# Designing an antibody against a ribosomal subunit interface protein

A helical glutamate, ringed by light-chain side chains, marks this site on the ribosomal subunit interface protein of Candidatus Falkowbacteria. The binder is an antibody Fv. All structures and binding effects here are inferred by computation, not measured.

Target sequence: MNIQIKSENLTLTPEIKAYAKEKVNALEKYLSDTQVIDCKVKLALVTNHHQKGDICECKLVLSLPKETLVVMKAEKDIFKAIDKVKDHMARSIEKYKEMR

Starting design: VH: EVQLVESGGGLVQPGGSLRLSCAASGYTFTSDIMNWVRQAPGKGLEWVGWIDAGNGIPTYAADFKRRFTFSLDTSKSTAYLQMNSLRAEDTAVYYCAKAPDIDDDGDSGQEVWGQGTLVTVSS VL: DIQLTQSPSSLSASVGDRVTITCSASQDIYKAFNWYQQKPGKAPKVLIYFAYSLISGVPSRFSGSGSGTDFTLTISSLQPEDFATYYCQQNLINSSTFGQGTKVEIK

Predicted starting complex, target first:
């Protein structure tokens, strides 16, 4: 799967990039007969409001035939944000396949 | 062939300044992160920080943020480490290291270290 | 501020021995974790990337395991060329830390 990864206020280290690719590629088992038109990941560190500390966001946009699936999760930890996005996107893909 | 060559080390007095260079060749300089790591004689590795060569944004380890500055000259494929207010405990071999590019399976996608340059801070 | 603690600080072993080095993080770092080898007078080199991924050209006797806070480097059958100091490294978010090192001496 071709995955485009961008970051904002967060250095996209090889470790973060590799983890994001690993988790997003794990979605391929749900997409075995489905064309993926586009796959975009945005990883961001959101600046503190009210001094509560920084929040990590992961947004996955998966463009499929006739539908675009979007999942965004915010966590204290970018790796956990990626995990939650993958799990929720897996459910979204299953629902997409059920509605055909 | 990917190569990193550090230079600019030498003897400097406490309170002095020194600029180290890391000349890169054999890969696309602006596609990778450049690390700076130091090692005091007989001691372990210490991360100084990194700079994203694609956007020029540096990240420093807390102990160095006030005295050390990273910069780039992309036309020369060179990263710089400016060290100010040097102390005896800054005596170390300073390495630059290119981060791996996981999108490149060739030799240019691998992590590479320079040979290091020695900085000695002594009266 | 993430601390990495390696154990042991040094060890001596014979050729053919199984060697295990551990590294503990002060907080969950998932798999943002690497192992390095450094031989005397040389720059370090990465052996294992992302907790368990062996770098191309590194002998298969090296393996990594762990996630979260506890990580292990194993050398299944120690060879004379494995005399070196080993460092763990974390790269969680906008920071990096090395462990203090483990010196492996061949008897």
């Amino acid at each position: 799967m071709n995955i485009q990864i961008k970051s904002e206020n967060l250095t996209l280290t090889p470790e973060i990039k590799a983890y994001a690719k690993e988790k997003v590629n794990a979605l391929e088992k749900y997409l075995s007969d489905t064309q993926v038109i586009d796959c975009k990941v945005k990883l961001a560190l959101v600046t503190n409001h009210h001094q509560k500390g920084d929040i990590c966001e992961c947004k996955l946009v998966l463009s499929l035939p006739k539908e675009t699936l979007v999942v965004m999760k915010a966590e204290k930890d970018i790796f956990k944000a990626i995990d939650k996005v993958k799990d929720h996107m897996a459910r979204s893909i299953e629902k997409y396949k059920e509605m055909r | 062939e990917v190569q990193l060559v550090e230079s600019g080390g030498g003897l400097v007095q406490p309170g002095g300044s020194l600029r180290l260079s890391c000349a890169a060749s054999g890969y696309t300089f602006t596609s990778d992160i450049m690390n700076w790591v130091r090692q005091a004689p007989g001691k372990g590795l210490e991360w100084v920080g990194w700079i994203d060569a694609g956007n020029g944004i540096p990240t420093y380890a807390a102990d160095f943020k006030r005295r050390f500055t990273f910069s780039l000259d992309t036309s020369k494929s060179t990263a710089y480490l400016q060290m100010n207010s040097l102390r005896a405990e800054d005596t170390a071999v300073y390495y630059c290291a290119k981060a791996p590019d996981i999108d490149d399976d060739g030799d240019s996608g691998q992590e590479v270290w320079g040979q290091g340059t020695l900085v000695t801070v002594s009266s | 501020d993430i601390q990495l603690t390696q154990s042991p600080s040094s060890l001596s072993a014979s050729v053919g021995d199984r060697v295990t080095i551990t590294c503990s993080a002060s907080q969950d770092i998932y798999k943002a974790f690497n192992w390095y080898q450094q031989k005397p007078g040389k720059a370090p080199k990465v052996l294992i990337y992302f907790a368990y991924s062996l770098i191309s050209g590194v002998p298969s006797r090296f393996s990594g395991s762990g996630s979260g806070t506890d990580f292990t480097l194993t050398i299944s059958s120690l060879q004379p060329e494995d005399f070196a100091t080993y460092y763990c490294q974390q790269n969680l978010i906008n920071s990096s830390t090395f462990g203090q090192g483990t010196k492996v001496e061949i008897k």

Antibody residues carry H: (heavy chain) or L: (light chain), and unprefixed residues belong to the target. Numbering is sequential along each chain.

Initially, the light chain meets that glutamate, Glu15, and surrounds Phe79. The heavy chain covers the loop at Thr11 and Thr13 and the helix from Pro14 to Lys21. Each design is built on and compared with the best design so far, and only improvements are carried forward.

## L:Asn91Tyr

With L:Asn91Tyr, predicted affinity decreases sharply. This CDR-L3 asparagine hydrogen-bonds to Glu15. The mutant has no reliable modelled pose, but a bulky ring probably cannot replace a small amide beside the carboxylate.

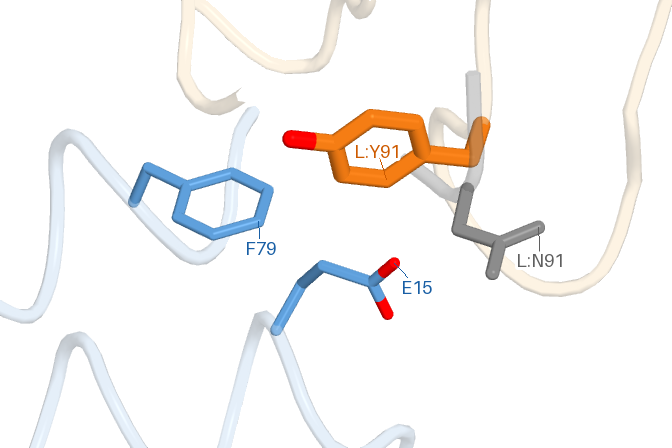
L:Asn91Tyr near Glu15 and Phe79, with the old side chain gray, the new one orange and target residues blue. Only one of the repeated predictions is pictured each time, with dashes for its possible hydrogen bonds; a bond that most other predictions lack is treated as absent in the text.

## L:Tyr30Lys

L:Tyr30Lys is expected to hurt greatly. In CDR-L1, the tyrosine rests against Phe79. A flexible, charged lysine is presumably a poor partner for that ring, though the new complex is too uncertain to inspect.

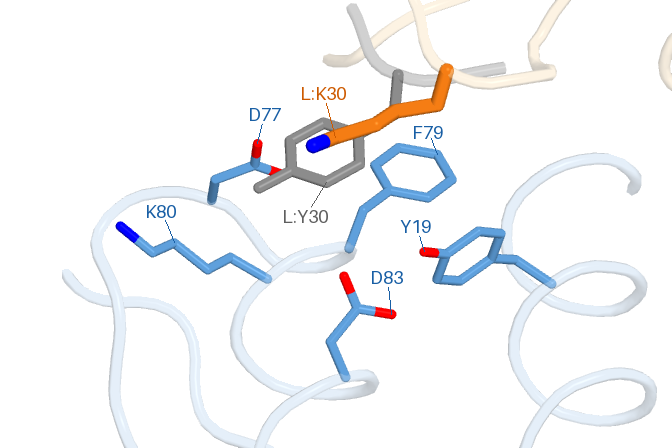
L:Tyr30Lys with Tyr19, Asp77, Phe79, Lys80 and Asp83.

## L:Tyr49Ile + L:Asn94Ile

For L:Tyr49Ile + L:Asn94Ile, predicted affinity decreases. The framework tyrosine touches Glu15 and hydrogen-bonds to its backbone, while the CDR-L3 asparagine bonds to the Asn9 backbone and to Thr11. Isoleucine side chains cannot make such bonds. No dependable pose emerges, and the two effects cannot be separated.

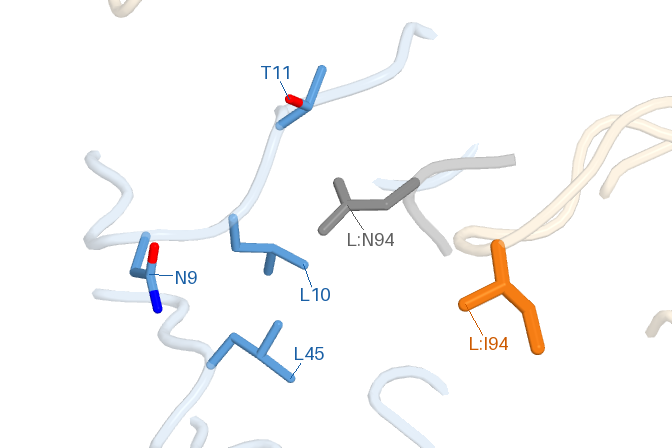
L:Asn94Ile with Asn9, Leu10, Thr11 and Leu45.

## L:Tyr49Ala

L:Tyr49Ala is expected to hurt. Alanine removes the ring lying against Glu15 and probably leaves that surface uncovered, although the antibody cannot be placed with confidence.

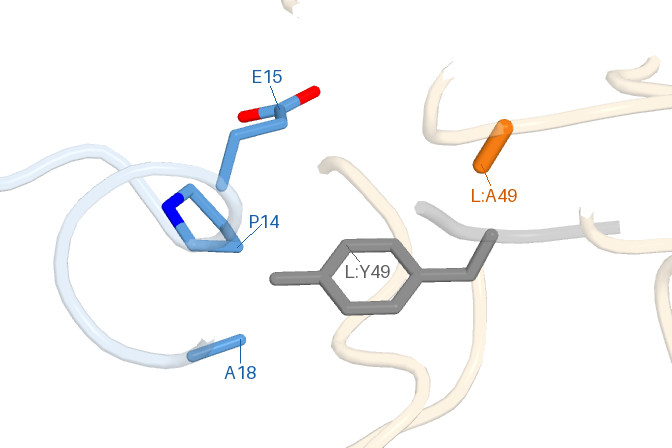
L:Tyr49Ala beside Pro14, Glu15 and Ala18.

## H:Asp101Glu

H:Asp101Glu leaves predicted affinity about the same. At this stage, neither acid maintains a target contact from this CDR-H3 position, so the aspartate stays.

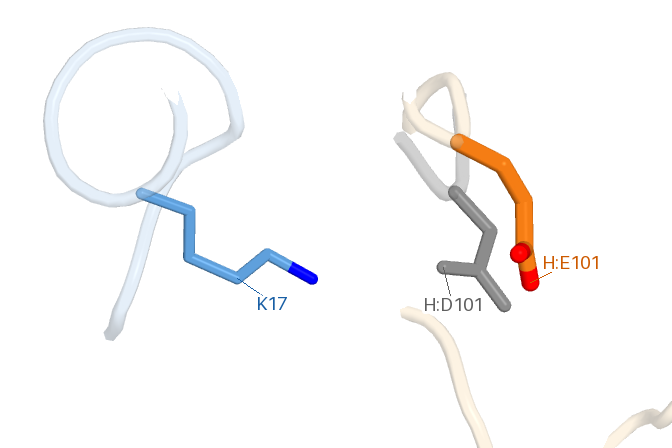
H:Asp101Glu near Lys17.

## L:Phe33Glu

L:Phe33Glu is expected to make little difference. The chemical change in CDR-L1 is drastic, but neither side chain consistently reaches the target. This result does not establish that the antibody's fold tolerates the charge.

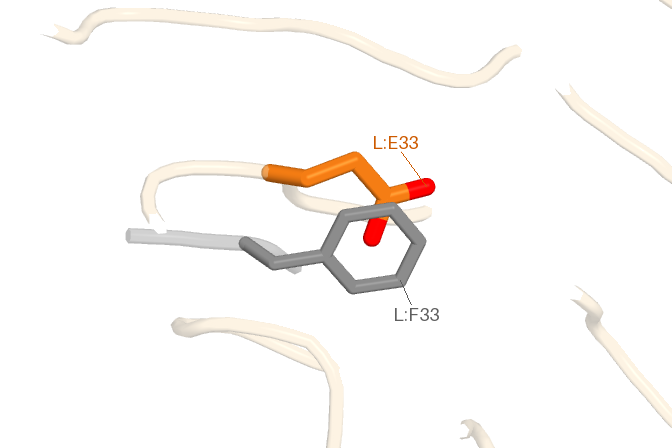
L:Phe33Glu, with no target residue close enough to draw.

## L:Tyr49Phe

With L:Tyr49Phe, predicted affinity increases sharply, and the mutation is kept. The hydrogen bond to the Glu15 backbone disappears, while the ring now lies against both Pro14 and Glu15. Taken with the alanine result, this suggests that the ring is the useful part. Dropping the hydroxyl may let it settle better without burying a polar group.

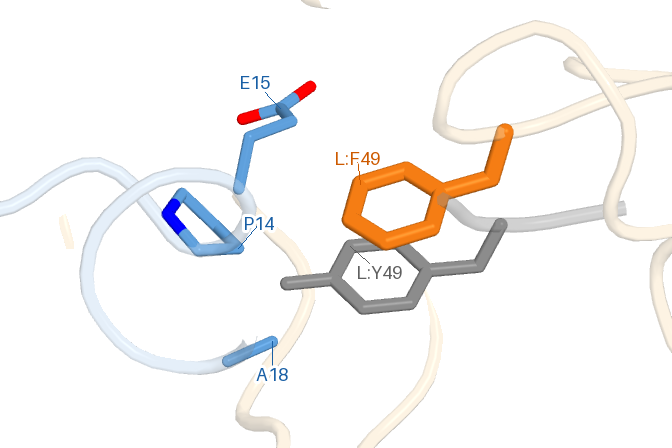
L:Tyr49Phe beside Pro14, Glu15 and Ala18.

## L:Leu92Ile

L:Leu92Ile is expected to hurt. Both isomers touch Phe79 from CDR-L3, so the contacts do not explain the loss. Isoleucine branches closer to the backbone and may fit less comfortably.

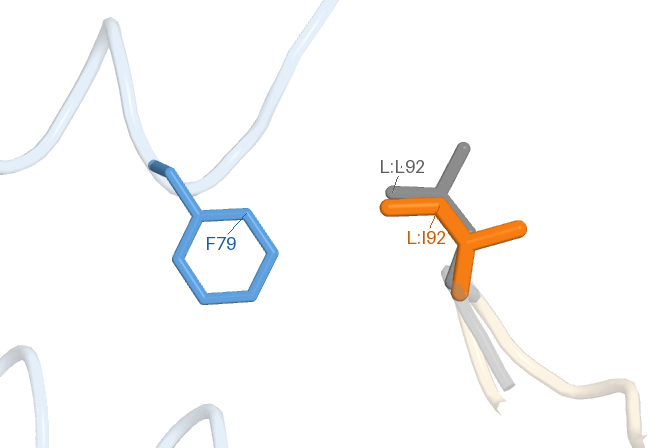
L:Leu92Ile next to Phe79.

## L:Phe49Ile + L:Asn94Asp

With L:Phe49Ile + L:Asn94Asp, predicted affinity decreases steeply. The first position loses its hold on Pro14 and Glu15, and the second its hydrogen bonds to Asn9 and Thr11. Elsewhere, H:Asp52 gains a hydrogen bond to Thr11 and H:Asp101 a salt bridge to Lys17, apparently without compensating. Either mutation, or both, could be responsible.

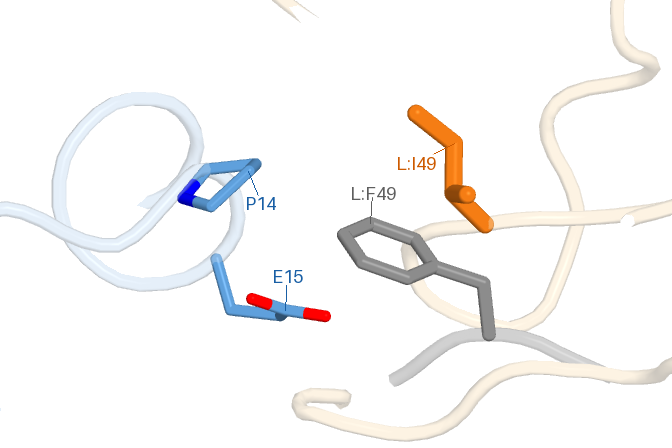
L:Phe49Ile with Pro14 and Glu15.

## L:Asp28Ala

L:Asp28Ala is expected to hurt. This CDR-L1 aspartate sits near the like-charged Asp77 but forms a salt bridge with Lys80, whereas alanine only grazes Asp77. The bridge seems to outweigh both the relieved repulsion and the new CDR-L3 contacts with Cys56 and Leu10.

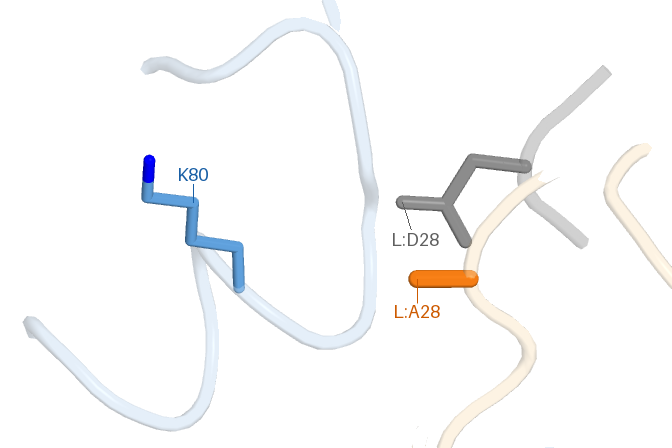
L:Asp28Ala near Lys80.

## L:Ile93Gln

L:Ile93Gln is expected to help, and it joins the best design so far. In CDR-L3, isoleucine contacts the hydrophobic Leu10, Leu45 and Ile78. Glutamine keeps the Ile78 contact and hydrogen-bonds to that residue's backbone, which may position the loop more precisely. A salt bridge also appears between H:Asp101 and Lys17 and could contribute.

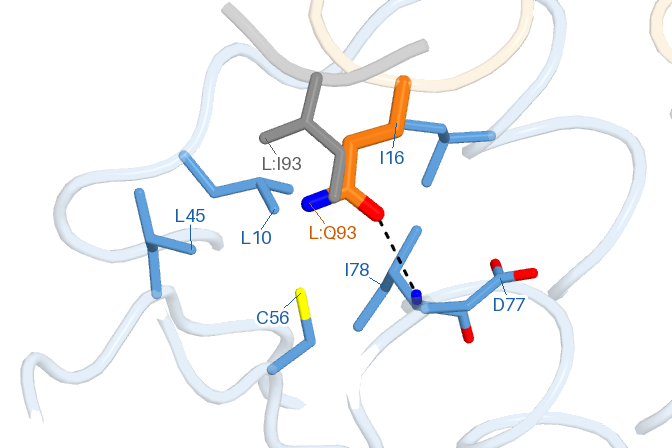
L:Ile93Gln among target residues including Leu10, Leu45 and Ile78.

## L:Phe50Arg

For L:Phe50Arg, predicted affinity decreases greatly. The CDR-L2 phenylalanine covers Ala18, Tyr19 and Glu22. Arginine touches Glu15 and Ala18 and pairs with the charge of Glu22, but leaves Tyr19. The CDR-H3 salt bridges to Lys17 and Lys21 also vanish, although that loop's backbone now bonds to Lys21. One new ion pair seems poor payment for an aromatic contact and an existing charge network.

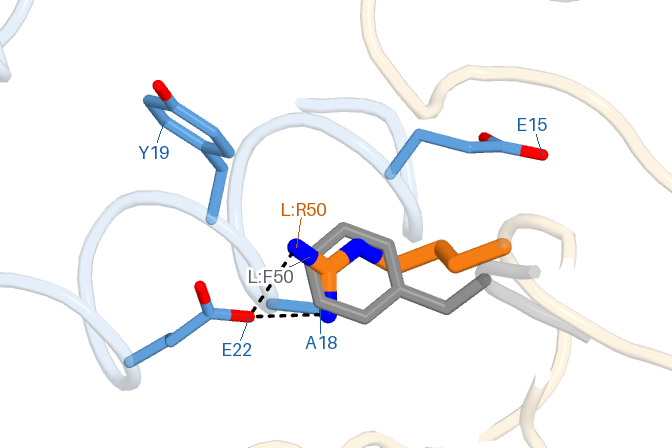
L:Phe50Arg with Glu15, Ala18, Tyr19 and Glu22.

## H:Gly54Arg

After H:Gly54Arg, predicted affinity is essentially unchanged. Glycine has no lasting target contact, while arginine reaches from CDR-H2 to hydrogen-bond with the Leu12 backbone. The cost of ordering a long side chain may cancel that gain.

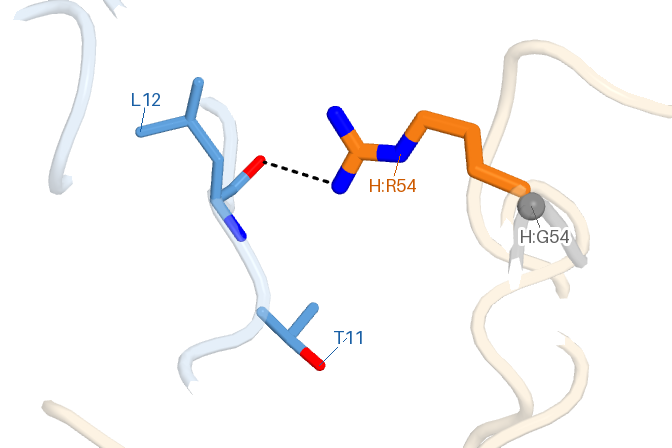
H:Gly54Arg near Thr11 and Leu12.

## H:Asp101Glu with L:Phe49 and L:Gln93 in place

In this background, H:Asp101Glu is expected to hurt. The aspartate now has a salt bridge to Lys17, which the longer glutamate fails to keep. H:Asp103 also loses its bridges to Lys17 and Lys21, while other residues gain contacts with Thr11 and Pro14. A previously neutral mutation probably becomes costly because there is now an interaction to disturb.

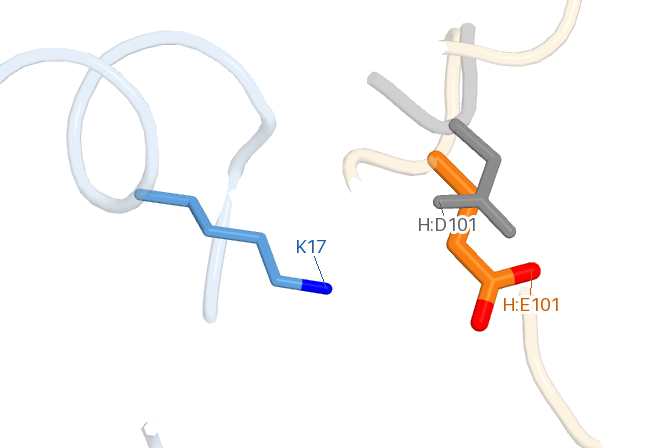
H:Asp101Glu shown with Lys17.

## H:Asp32Ser + L:Tyr52Ser

With H:Asp32Ser + L:Tyr52Ser, predicted affinity increases, and both are carried forward. Neither the CDR-H1 position nor the CDR-L2 position steadily touches the target, before or after. The contacts therefore offer no explanation, and neither serine can be credited alone.

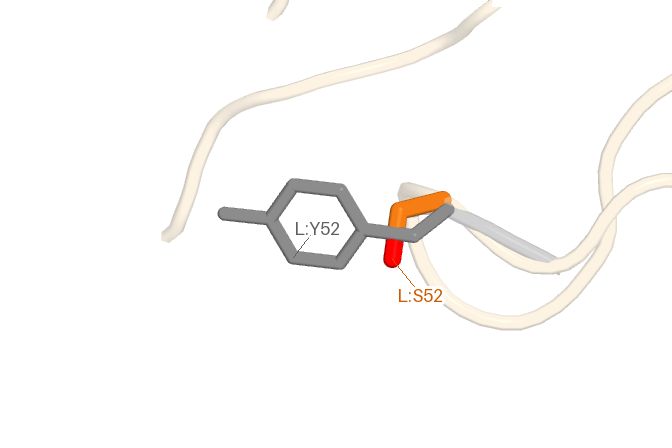
L:Tyr52Ser, with no target residue within drawing range.

## H:Gly54Ser + H:Pro100Arg

H:Gly54Ser + H:Pro100Arg is expected to be roughly neutral and is not kept. The serine finds no stable partner, and the CDR-H3 arginine leans on Pro14 as proline does. Added contacts of H:Ile102 with Pro14 and L:Gln93 with Leu10 bring no evident benefit.

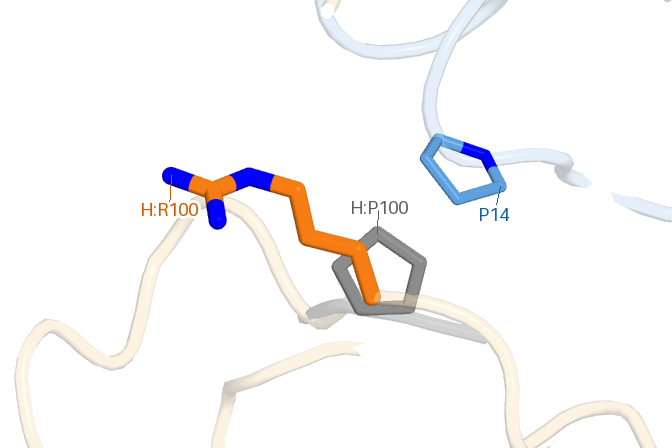
H:Pro100Arg beside Pro14.

## H:Ile102Thr

With H:Ile102Thr, predicted affinity decreases. This CDR-H3 isoleucine lies across Lys17, Ala18 and Lys21, whereas the smaller, more polar threonine only brushes Lys17. The hydrocarbon stems of lysines probably favor a nonpolar neighbour. L:Lys31 and L:Phe50 also lose their packing against Glu22.

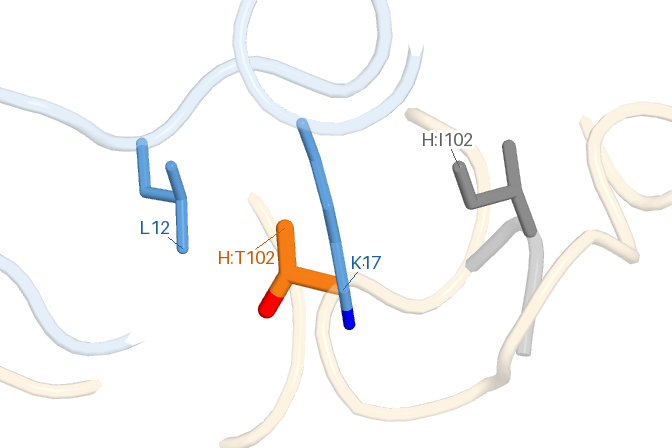
H:Ile102Thr near Leu12 and Lys17, with the old binder laid onto the new pose.

## H:Asp103Asn + L:Tyr30Asp

H:Asp103Asn + L:Tyr30Asp is expected to hurt severely. In CDR-H3, salt bridges to Lys17 and Lys21 give way to a hydrogen bond with Lys21. In CDR-L1, aspartate still touches Tyr19 and Phe79, but loses the tyrosine's hydrogen bond to Asp77 and brings negative charge close to Asp83. Light-chain packing against Glu22 is lost too. Both mutations look unfavorable, but their shares are unknown.

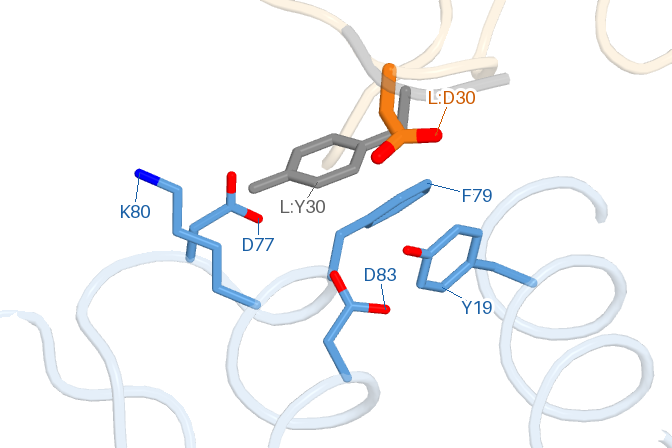
L:Tyr30Asp with Tyr19, Asp77, Phe79, Lys80 and Asp83.

## The resulting design

The best design overall carries H:Asp32Ser + L:Tyr49Phe + L:Tyr52Ser + L:Ile93Gln. Its predicted affinity is far higher than that of the starting design, and its interface is modelled with confidence.

Final sequence: VH: EVQLVESGGGLVQPGGSLRLSCAASGYTFTSSIMNWVRQAPGKGLEWVGWIDAGNGIPTYAADFKRRFTFSLDTSKSTAYLQMNSLRAEDTAVYYCAKAPDIDDDGDSGQEVWGQGTLVTVSS VL: DIQLTQSPSSLSASVGDRVTITCSASQDIYKAFNWYQQKPGKAPKVLIFFASSLISGVPSRFSGSGSGTDFTLTISSLQPEDFATYYCQQNLQNSSTFGQGTKVEIK

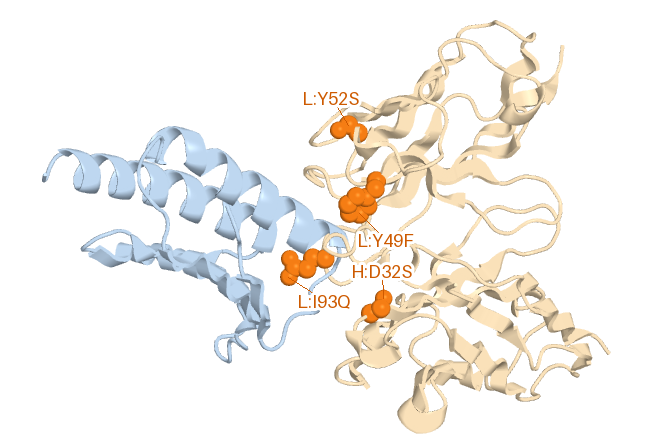
The final complex, with the target pale blue, the binder pale orange and side chains that differ from the start as orange spheres.

## What this target wants from a binder

Around Glu15, the predictions favor small hydrogen-bonding amides, L:Asn91 and the untested L:Asn34. Along the same helix, they favor nonpolar aromatic rings at L:Phe49 and L:Phe50.

Near Phe79, they favor the ring of L:Tyr30 and the shape of L:Leu92, with L:Gln93 bonding to the Ile78 backbone and an acid, L:Asp28, near Lys80.

At Lys17 and Lys21, the preferred pattern is the hydrophobic H:Ile102 between two short acids, H:Asp101 and H:Asp103, though the latter is never tested alone. H:Ile33 and H:Trp50 cover Thr11 and Thr13, but alternatives there remain unexplored.

The predictions argue against replacing contacting rings with small or charged residues, crowding Glu15 at L:Asn91, lengthening an acid that already forms a salt bridge, or making H:Ile102 smaller and polar. An added hydrogen bond or ion pair is no guarantee of higher predicted affinity, especially when it displaces existing contacts.